Client: The surface my binder covers is an arginine-rich helix and nearby loops on a DUF2635 domain-containing protein from Enterobacterales.

The target sequence is: MFVVPAPERAVREPNSMRMLPDSGAWVPRNAFWLRRLRFKDVLEIPPPSKPAATRQTSAPAALSKQESSS

The starting minibinder, 91 residues long, is: SAEAAVARVREIGSWFKESPHQAVEEIARVMAQNREALPELLRAFREVLRRNPETLRRYYPSLRESVSEVAPPDLAEEMLRIIREVHAEAQ

Predicted complex (target, then binder):
Amino acid sequence: MFVVPAPERAVREPNSMRMLPDSGAWVPRNAFWLRRLRFKDVLEIPPPSKPAATRQTSAPAALSKQESSS
Amino acid sequence: SAEAAVARVREIGSWFKESPHQAVEEIARVMAQNREALPELLRAFREVLRRNPETLRRYYPSLRESVSEVAPPDLAEEMLRIIREVHAEAQ
Repeated sequence: MFVVPAPERAVREPNSMRMLPDSGAWVPRNAFWLRRLRFKDVLEIPPPSKPAATRQTSAPAALSKQESSS
Repeated sequence: SAEAAVARVREIGSWFKESPHQAVEEIARVMAQNREALPELLRAFREVLRRNPETLRRYYPSLRESVSEVAPPDLAEEMLRIIREVHAEAQ
């Protein structure tokens, strides 16, 4: 499941003690993480969309506007 | 060792305000694994709560629920007593 910290909360991963990032992370659906959900320490959200790494090169020559001049 | 266990409880206490339920659950686990140092660990837990009266007041019912669920019954009894006593001091 994909979770983010609830507002005003900072949750630590139980083994590494690293902070759960504000952007969220994939976590196992185990007793520890289910309690974080129940006590509203984290929220389950849809995972981030796949990055737009597609090779849709249909962009015209106006890509990025070419406004590199100041 | 007992010193390492006390240090662990104090470390968990440093982030109690940010994750109160995770903190009490982790402290209960440290106590269960280090029963020889229980008096010192209970004192450290009391200190964590005393330093965070607003957090204790805000999450009083849910903190008691969390401890009751994860701690062995004898440890839960001791931790719940401390939670109750410190909460009464903060009233």

How do they meet?

Consultant: The target's helix presents Phe32, Arg35, Arg36, Arg38 and Phe39, mostly to the binder's second and fourth helices. Its loops add the stretch from Glu8 to Arg12, along with Met17 and Asp41. All structures and binding effects here are computed predictions, not measurements.

Client: Does the H21D variant show enhanced affinity over the starting design?

Consultant: No, predicted affinity is greatly diminished. The binder's His21, in the second helix, rests against the target's Phe39 and hydrogen-bonds to its Asp41. With aspartate there, no reliable binding arrangement emerges. Losing the ring probably costs packing, and a negative charge beside Asp41 may add repulsion.

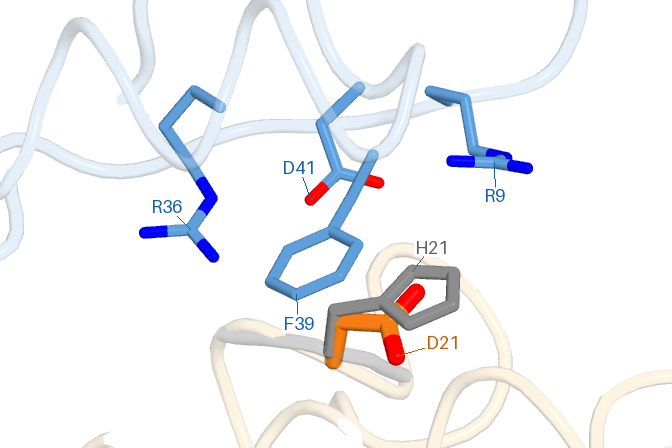
H21D near the target's Arg9, Arg36, Phe39 and Asp41, with the old side chain gray, the new one orange and target residues blue. In every panel, a dashed line is a polar contact in that particular model; the text goes by what most predictions agree on, which may be fewer bonds.

Client: Tell me whether E65H affects how the binder binds the target.

Consultant: It seems to: modelled binding weakens sharply. The binder's Glu65, in the fourth helix, lies against the target's Phe39, and the histidine variant has no dependable placement. A rigid ring may fit poorly where a flexible chain can adapt.

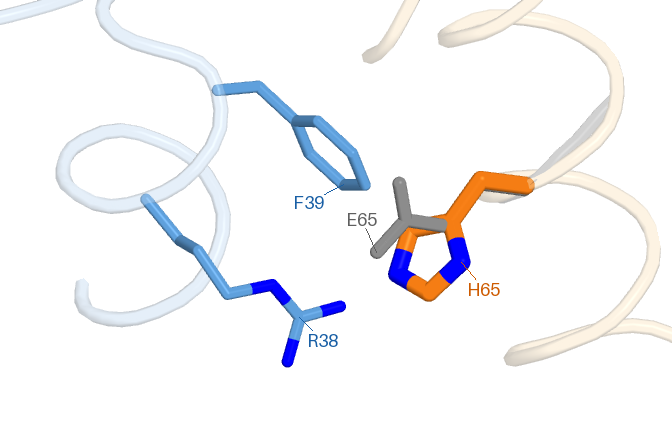
E65H overlaid on the earlier design's pose, beside the target's Arg38 and Phe39.

Client: Is it true, as my colleague thinks, that S62F binds more poorly than the starting design?

Consultant: Yes, it is predicted to bind far more poorly. The binder's Ser62, also in the fourth helix, already touches the target's Phe39. Pairing aromatic rings can be favorable, but this variant finds no convincing fit, which suggests too little room for a large side chain.

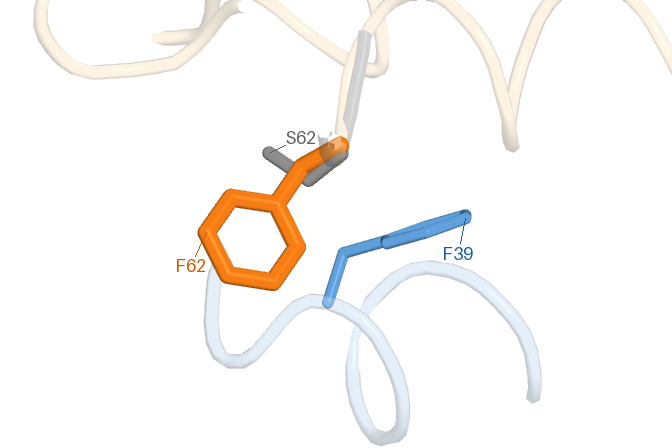
S62F superimposed on the earlier pose, with the target's Phe39.

Client: Does E25F enhance affinity?

Consultant: No, computed affinity falls steeply. From the second helix, the binder's Glu25 lies along the target's Arg35 and forms salt bridges with Arg35 and Arg36. Phenylalanine cannot pair with those charges, a likely reason the complex becomes uncertain.

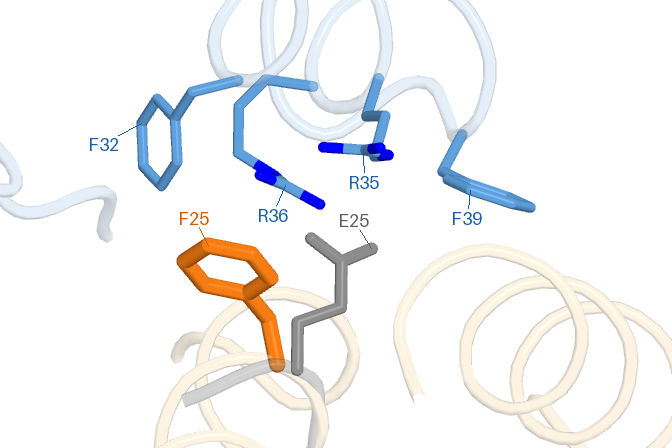
E25F among the target's Phe32, Arg35, Arg36 and Phe39.

Client: Tell me whether Y59L affects binding.

Consultant: It seems to: predicted binding improves, making Y59L the incumbent, the best design so far and the base for further substitutions. The binder's Tyr59, in the fourth helix, hydrogen-bonds to and leans on the target's Arg9, whereas leucine only grazes it. Elsewhere, the binder's His21 gains packing against the target's Asp41, while its Glu18 loses packing against the target's Ala10. The smaller residue may let the interface settle differently, though these contacts don't clearly explain the gain.

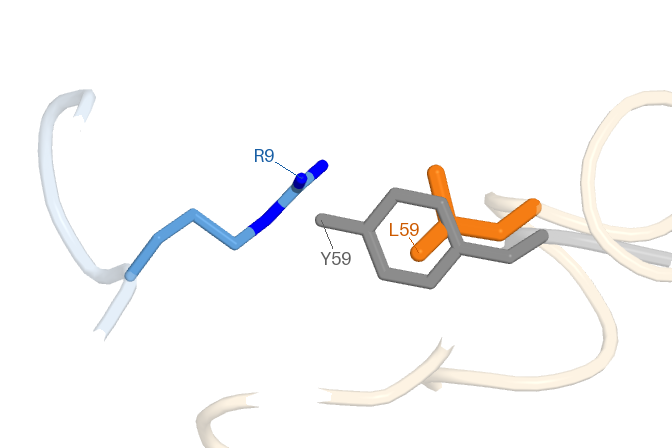
Y59L next to the target's Arg9.

Client: My colleague thinks Q22M binds more poorly than the incumbent. Is that so?

Consultant: Yes, the predictions put it far behind. The binder's Gln22, in the second helix, hydrogen-bonds to the backbone of the target's Arg12 and nestles against Arg12 and Phe32. The methionine variant has no trustworthy bound structure. Methionine offers similar reach but no amide, so nonpolar contact alone appears insufficient.

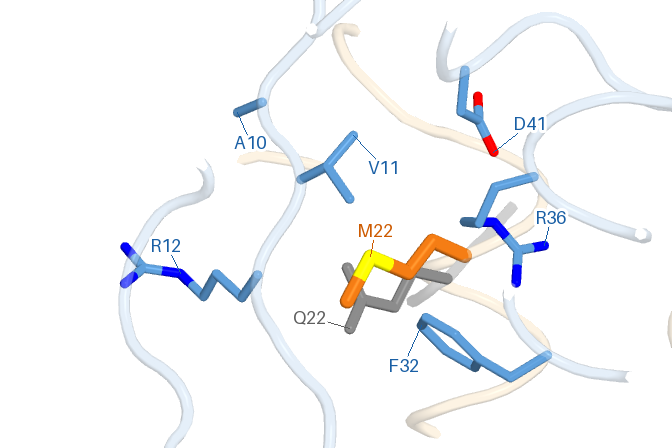
Q22M with the target's Ala10, Val11, Arg12, Phe32, Arg36 and Asp41.

Client: Does S19D show enhanced affinity over the incumbent?

Consultant: No, its expected affinity is much lower. In the incumbent, Ser19 sits in the loop before the binder's second helix, hydrogen-bonding to the target's Arg12 and the backbone of its Ala10. Aspartate might seem suited to an arginine neighbor, yet the variant cannot be placed with confidence. The site may need serine's small size or its hydroxyl, which can donate a hydrogen bond.

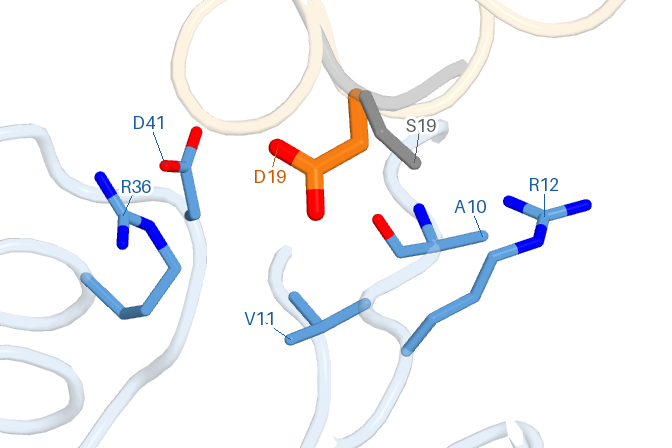
S19D laid onto the earlier pose, near the target's Ala10, Val11, Arg12, Arg36 and Asp41.

Client: Tell me whether E25D changes binding.

Consultant: It seems to: computed binding is far weaker. Aspartate keeps the charge with which the binder's Glu25 engages the target's Arg35 and Arg36, but no well-defined complex results. Being one carbon shorter, it probably cannot reproduce both the salt bridges and the packing along Arg35.

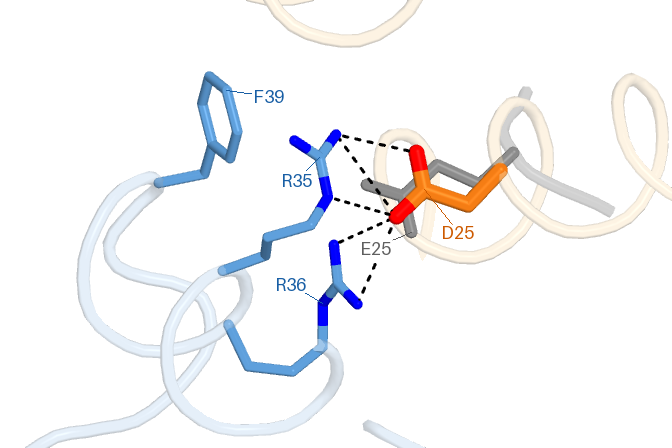
E25D facing the target's Arg35, Arg36 and Phe39.

Client: Is my colleague right that E25A binds more poorly than the incumbent?

Consultant: Yes, by a wide margin in the predictions. Alanine suits a helix, but it has neither the charge nor the reach to engage the target's Arg35 and Arg36, and the binder's position becomes doubtful. Since a small residue also fares badly, crowding alone is unlikely to explain this site's sensitivity.

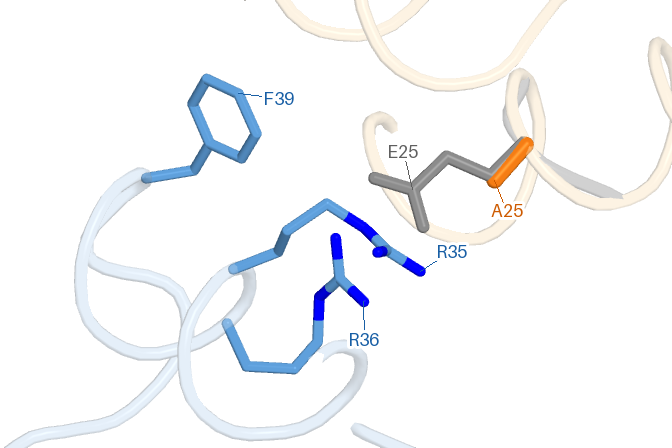
E25A overlaid on the earlier pose, opposite the target's Arg35, Arg36 and Phe39.

Client: Does E65F enhance affinity over the incumbent?

Consultant: No, modelled affinity is greatly diminished. In the incumbent, the binder's Glu65 forms a salt bridge with the target's Arg38 as well as touching Phe39. Phenylalanine, like histidine, leaves the binding mode unresolved. Both put a flat, rigid ring here, so shape is a plausible culprit.

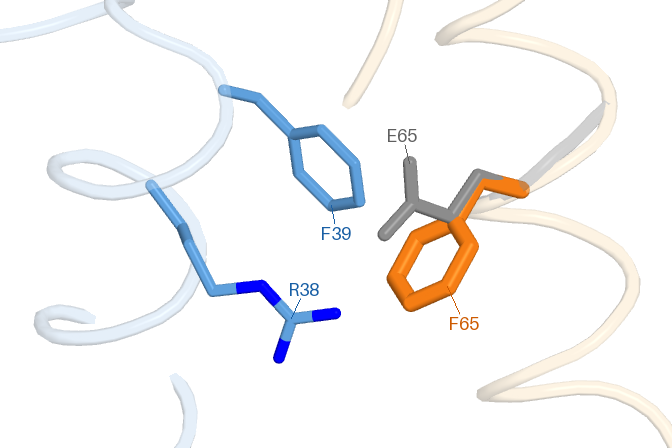
E65F superimposed on the earlier pose, by the target's Arg38 and Phe39.

Client: Tell me whether H21N affects binding.

Consultant: It seems to: predicted binding weakens greatly. Asparagine still touches the target's Phe39 but loses histidine's hydrogen bond and packing with Asp41. In the binder's loop, Ser19 loses its bond to the target's Ala10 backbone, although Glu18 regains packing on Ala10. Asparagine is neutral, so repulsion is probably not the whole story for aspartate either. Histidine's ring seems better able to span Phe39 and Asp41.

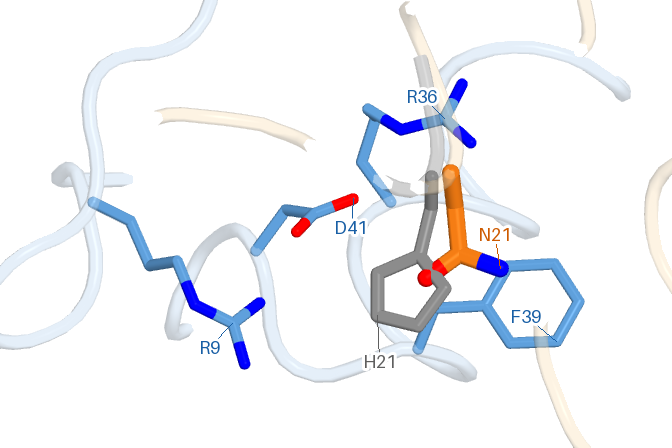
H21N with the target's Arg9, Arg36, Phe39 and Asp41.

Client: Is it true, as my colleague thinks, that E25Y binds more poorly than the incumbent?

Consultant: Yes, it is expected to bind much more poorly, with no credible docked arrangement. Tyrosine can hydrogen-bond and stack against arginine, but apparently neither ability replaces the salt bridges from the binder's Glu25 to the target's Arg35 and Arg36.

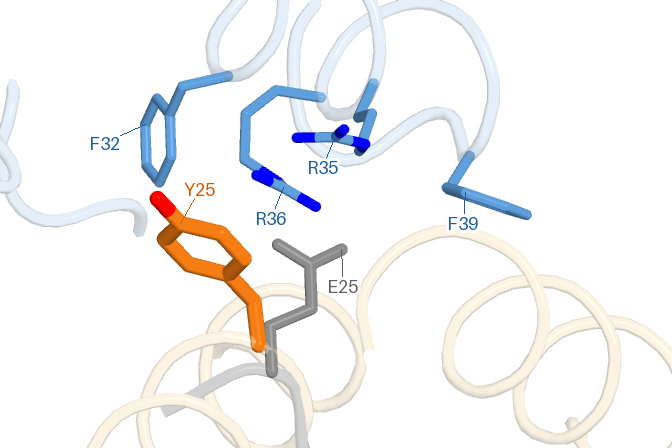
E25Y beside the target's Phe32, Arg35, Arg36 and Phe39.

Client: Does E18P show enhanced affinity over the incumbent?

Consultant: Yes, predicted affinity is enhanced, and Y59L+E18P becomes the incumbent. The binder's Glu18, in the loop after the first helix, makes a backbone-to-backbone hydrogen bond with the target's Ala10, and proline keeps it. The unchanged contact doesn't explain the improvement. One possibility is that a nonpolar residue suits this spot better than an acid, given the target's nearby Glu8.

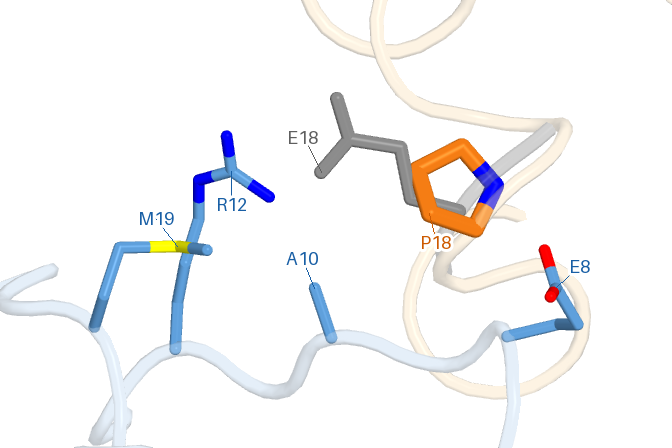
E18P near the target's Glu8, Ala10, Arg12 and Met19.

Client: Tell me whether Q22N affects binding.

Consultant: It seems to: modelled binding drops steeply. Asparagine preserves the hydrogen bond from the binder's position 22 to the target's Arg12 backbone, but loses the packing against Arg12 and Phe32. Taken with methionine, this suggests the site needs both the amide and the length of glutamine.

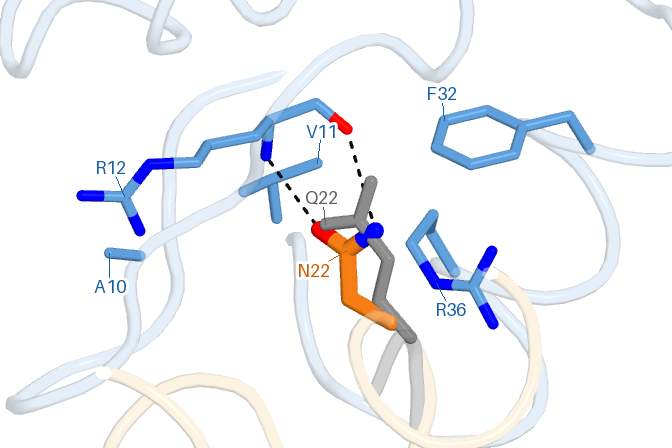
Q22N among the target's Ala10, Val11, Arg12, Phe32 and Arg36.

Client: My colleague thinks W15H binds more poorly than the incumbent. Is that true?

Consultant: Yes, it is predicted to be weaker, though the drop is not drastic. The binder's Trp15, in the first helix, covers the target's Arg12 and Met17, while histidine makes no lasting contact with the target. A new salt bridge from the binder's Glu26 to the target's Arg12 apparently falls short of replacing that broad aromatic surface.

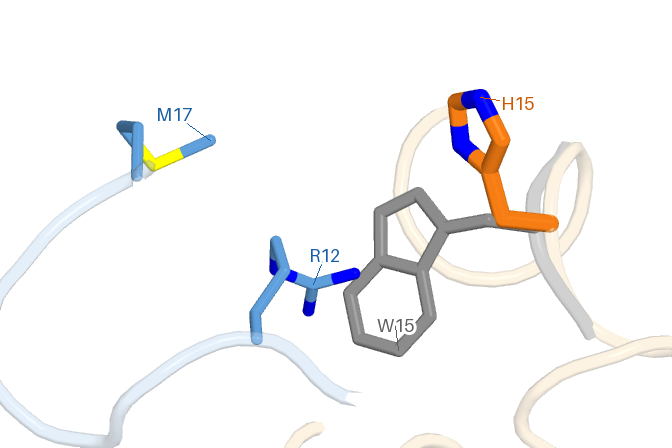
W15H next to the target's Arg12 and Met17.

Client: Does E25S enhance affinity?

Consultant: No, computed affinity is far lower, and the binder has no settled position. Serine is polar, but short and uncharged, so it probably cannot hold the target's Arg35 and Arg36 as glutamate does. That fits the other substitutions here, each of which gives up charge or reach.

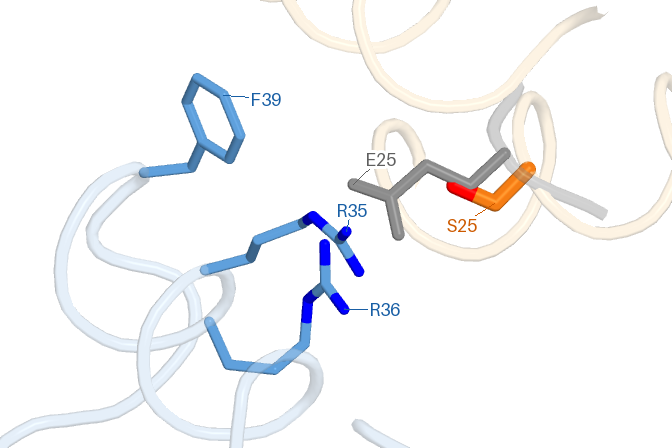
E25S opposite the target's Arg35, Arg36 and Phe39.

Client: Tell me whether S19F affects binding.

Consultant: It seems to: expected binding weakens severely. In the present incumbent, the binder's Ser19 hydrogen-bonds to the target's Ala10 backbone. Phenylalanine removes the hydroxyl and adds bulk, and no reliable complex emerges. As with aspartate, I infer that this close approach to the target's loop favors a small hydrogen-bonding residue.

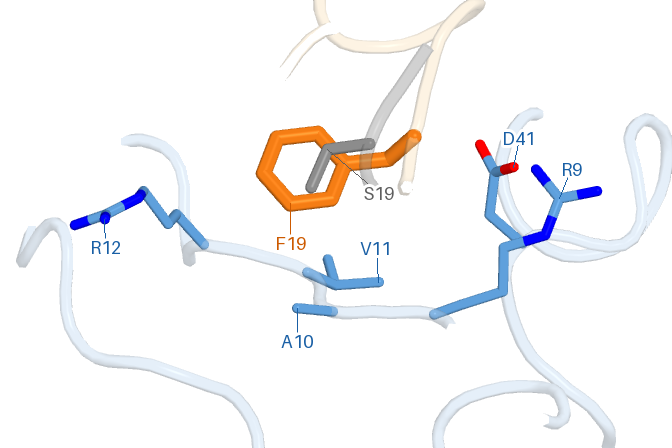
S19F with the target's Arg9, Ala10, Val11, Arg12 and Asp41.

Client: Is my colleague right that P18L binds more poorly than the incumbent?

Consultant: No, predicted binding is comparable, and the incumbent keeps its proline. Leucine makes the same backbone hydrogen bond with the target's Ala10. Proline's rigidity therefore seems unnecessary, and its earlier gain may owe more to replacing glutamate with something nonpolar.

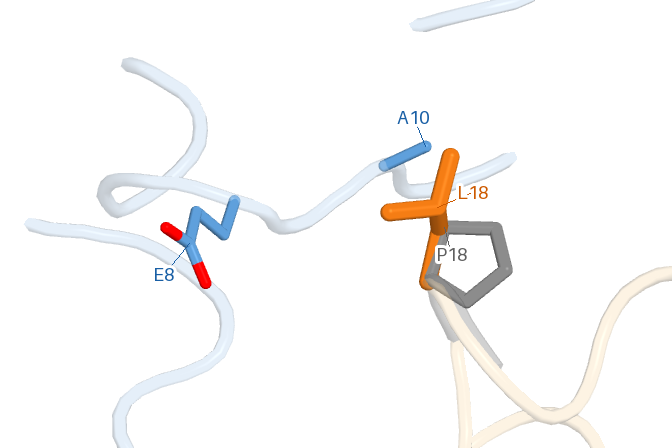
P18L near the target's Glu8 and Ala10, with the old binder laid onto the new pose.

Client: Does E65L show enhanced affinity over the incumbent?

Consultant: No, modelled affinity is comparable, so the binder keeps Glu65. Leucine gives up the salt bridge to the target's Arg38 but still lies against Phe39. The charge thus looks dispensable, which supports ring shape as the trouble with histidine and phenylalanine, although those appear in earlier backgrounds.

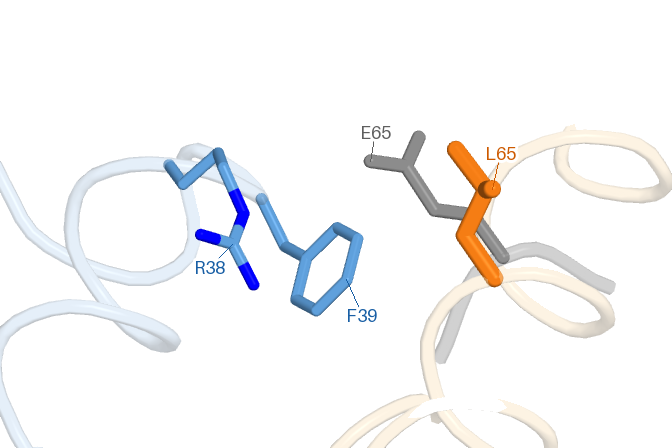
E65L beside the target's Arg38 and Phe39.

Client: Which design comes out best overall?

Consultant: Y59L+E18P, which is predicted to bind far better than the start and has a confidently modelled interface.

Its sequence is: SAEAAVARVREIGSWFKPSPHQAVEEIARVMAQNREALPELLRAFREVLRRNPETLRRLYPSLRESVSEVAPPDLAEEMLRIIREVHAEAQ

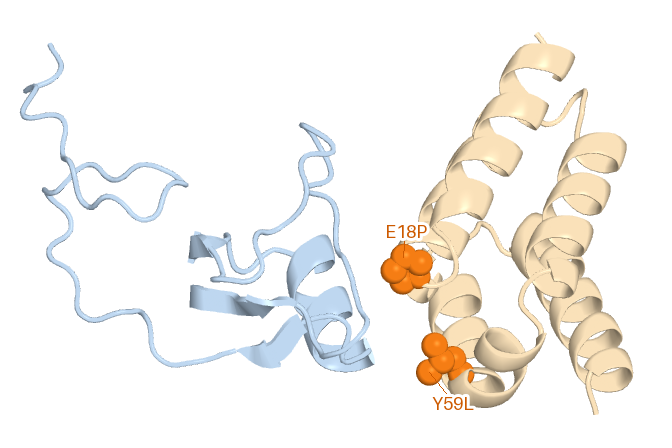
The final complex, with the target pale blue, the binder pale orange and the side chains that differ from the start as orange spheres.

Client: What does this target want from a binder?

Consultant: The predictions favor a precisely fitted core on the binder's second helix. Glu25 supplies a long acidic side chain for the target's Arg35 and Arg36, Gln22 a long amide for its Arg12 backbone and Phe32, and His21 a hydrogen-bonding ring for its Phe39 and Asp41. Nearby, they favor the binder's small Ser19 against the target's Ala10 backbone and its broad Trp15 over the target's Arg12 and Met17.

On the binder's fourth helix, Ser62, Glu65 and Ser66 surround the target's Phe39. The binder's Glu69 and Val70 meet the target's Arg35, and Glu69 also pairs with Arg38, though positions 66, 69 and 70 are untested. There is latitude at the binder's position 18, where proline or leucine serves, and at 65, where glutamate or leucine does. At 59, leucine is favored over tyrosine despite making less contact.

The predictions argue against rings at the binder's positions 62 and 65, acid or bulk at 19, and a smaller ring at 15. They also disfavor shortening 21, 22 or 25, or removing their polar groups, even when the replacement looks chemically conservative.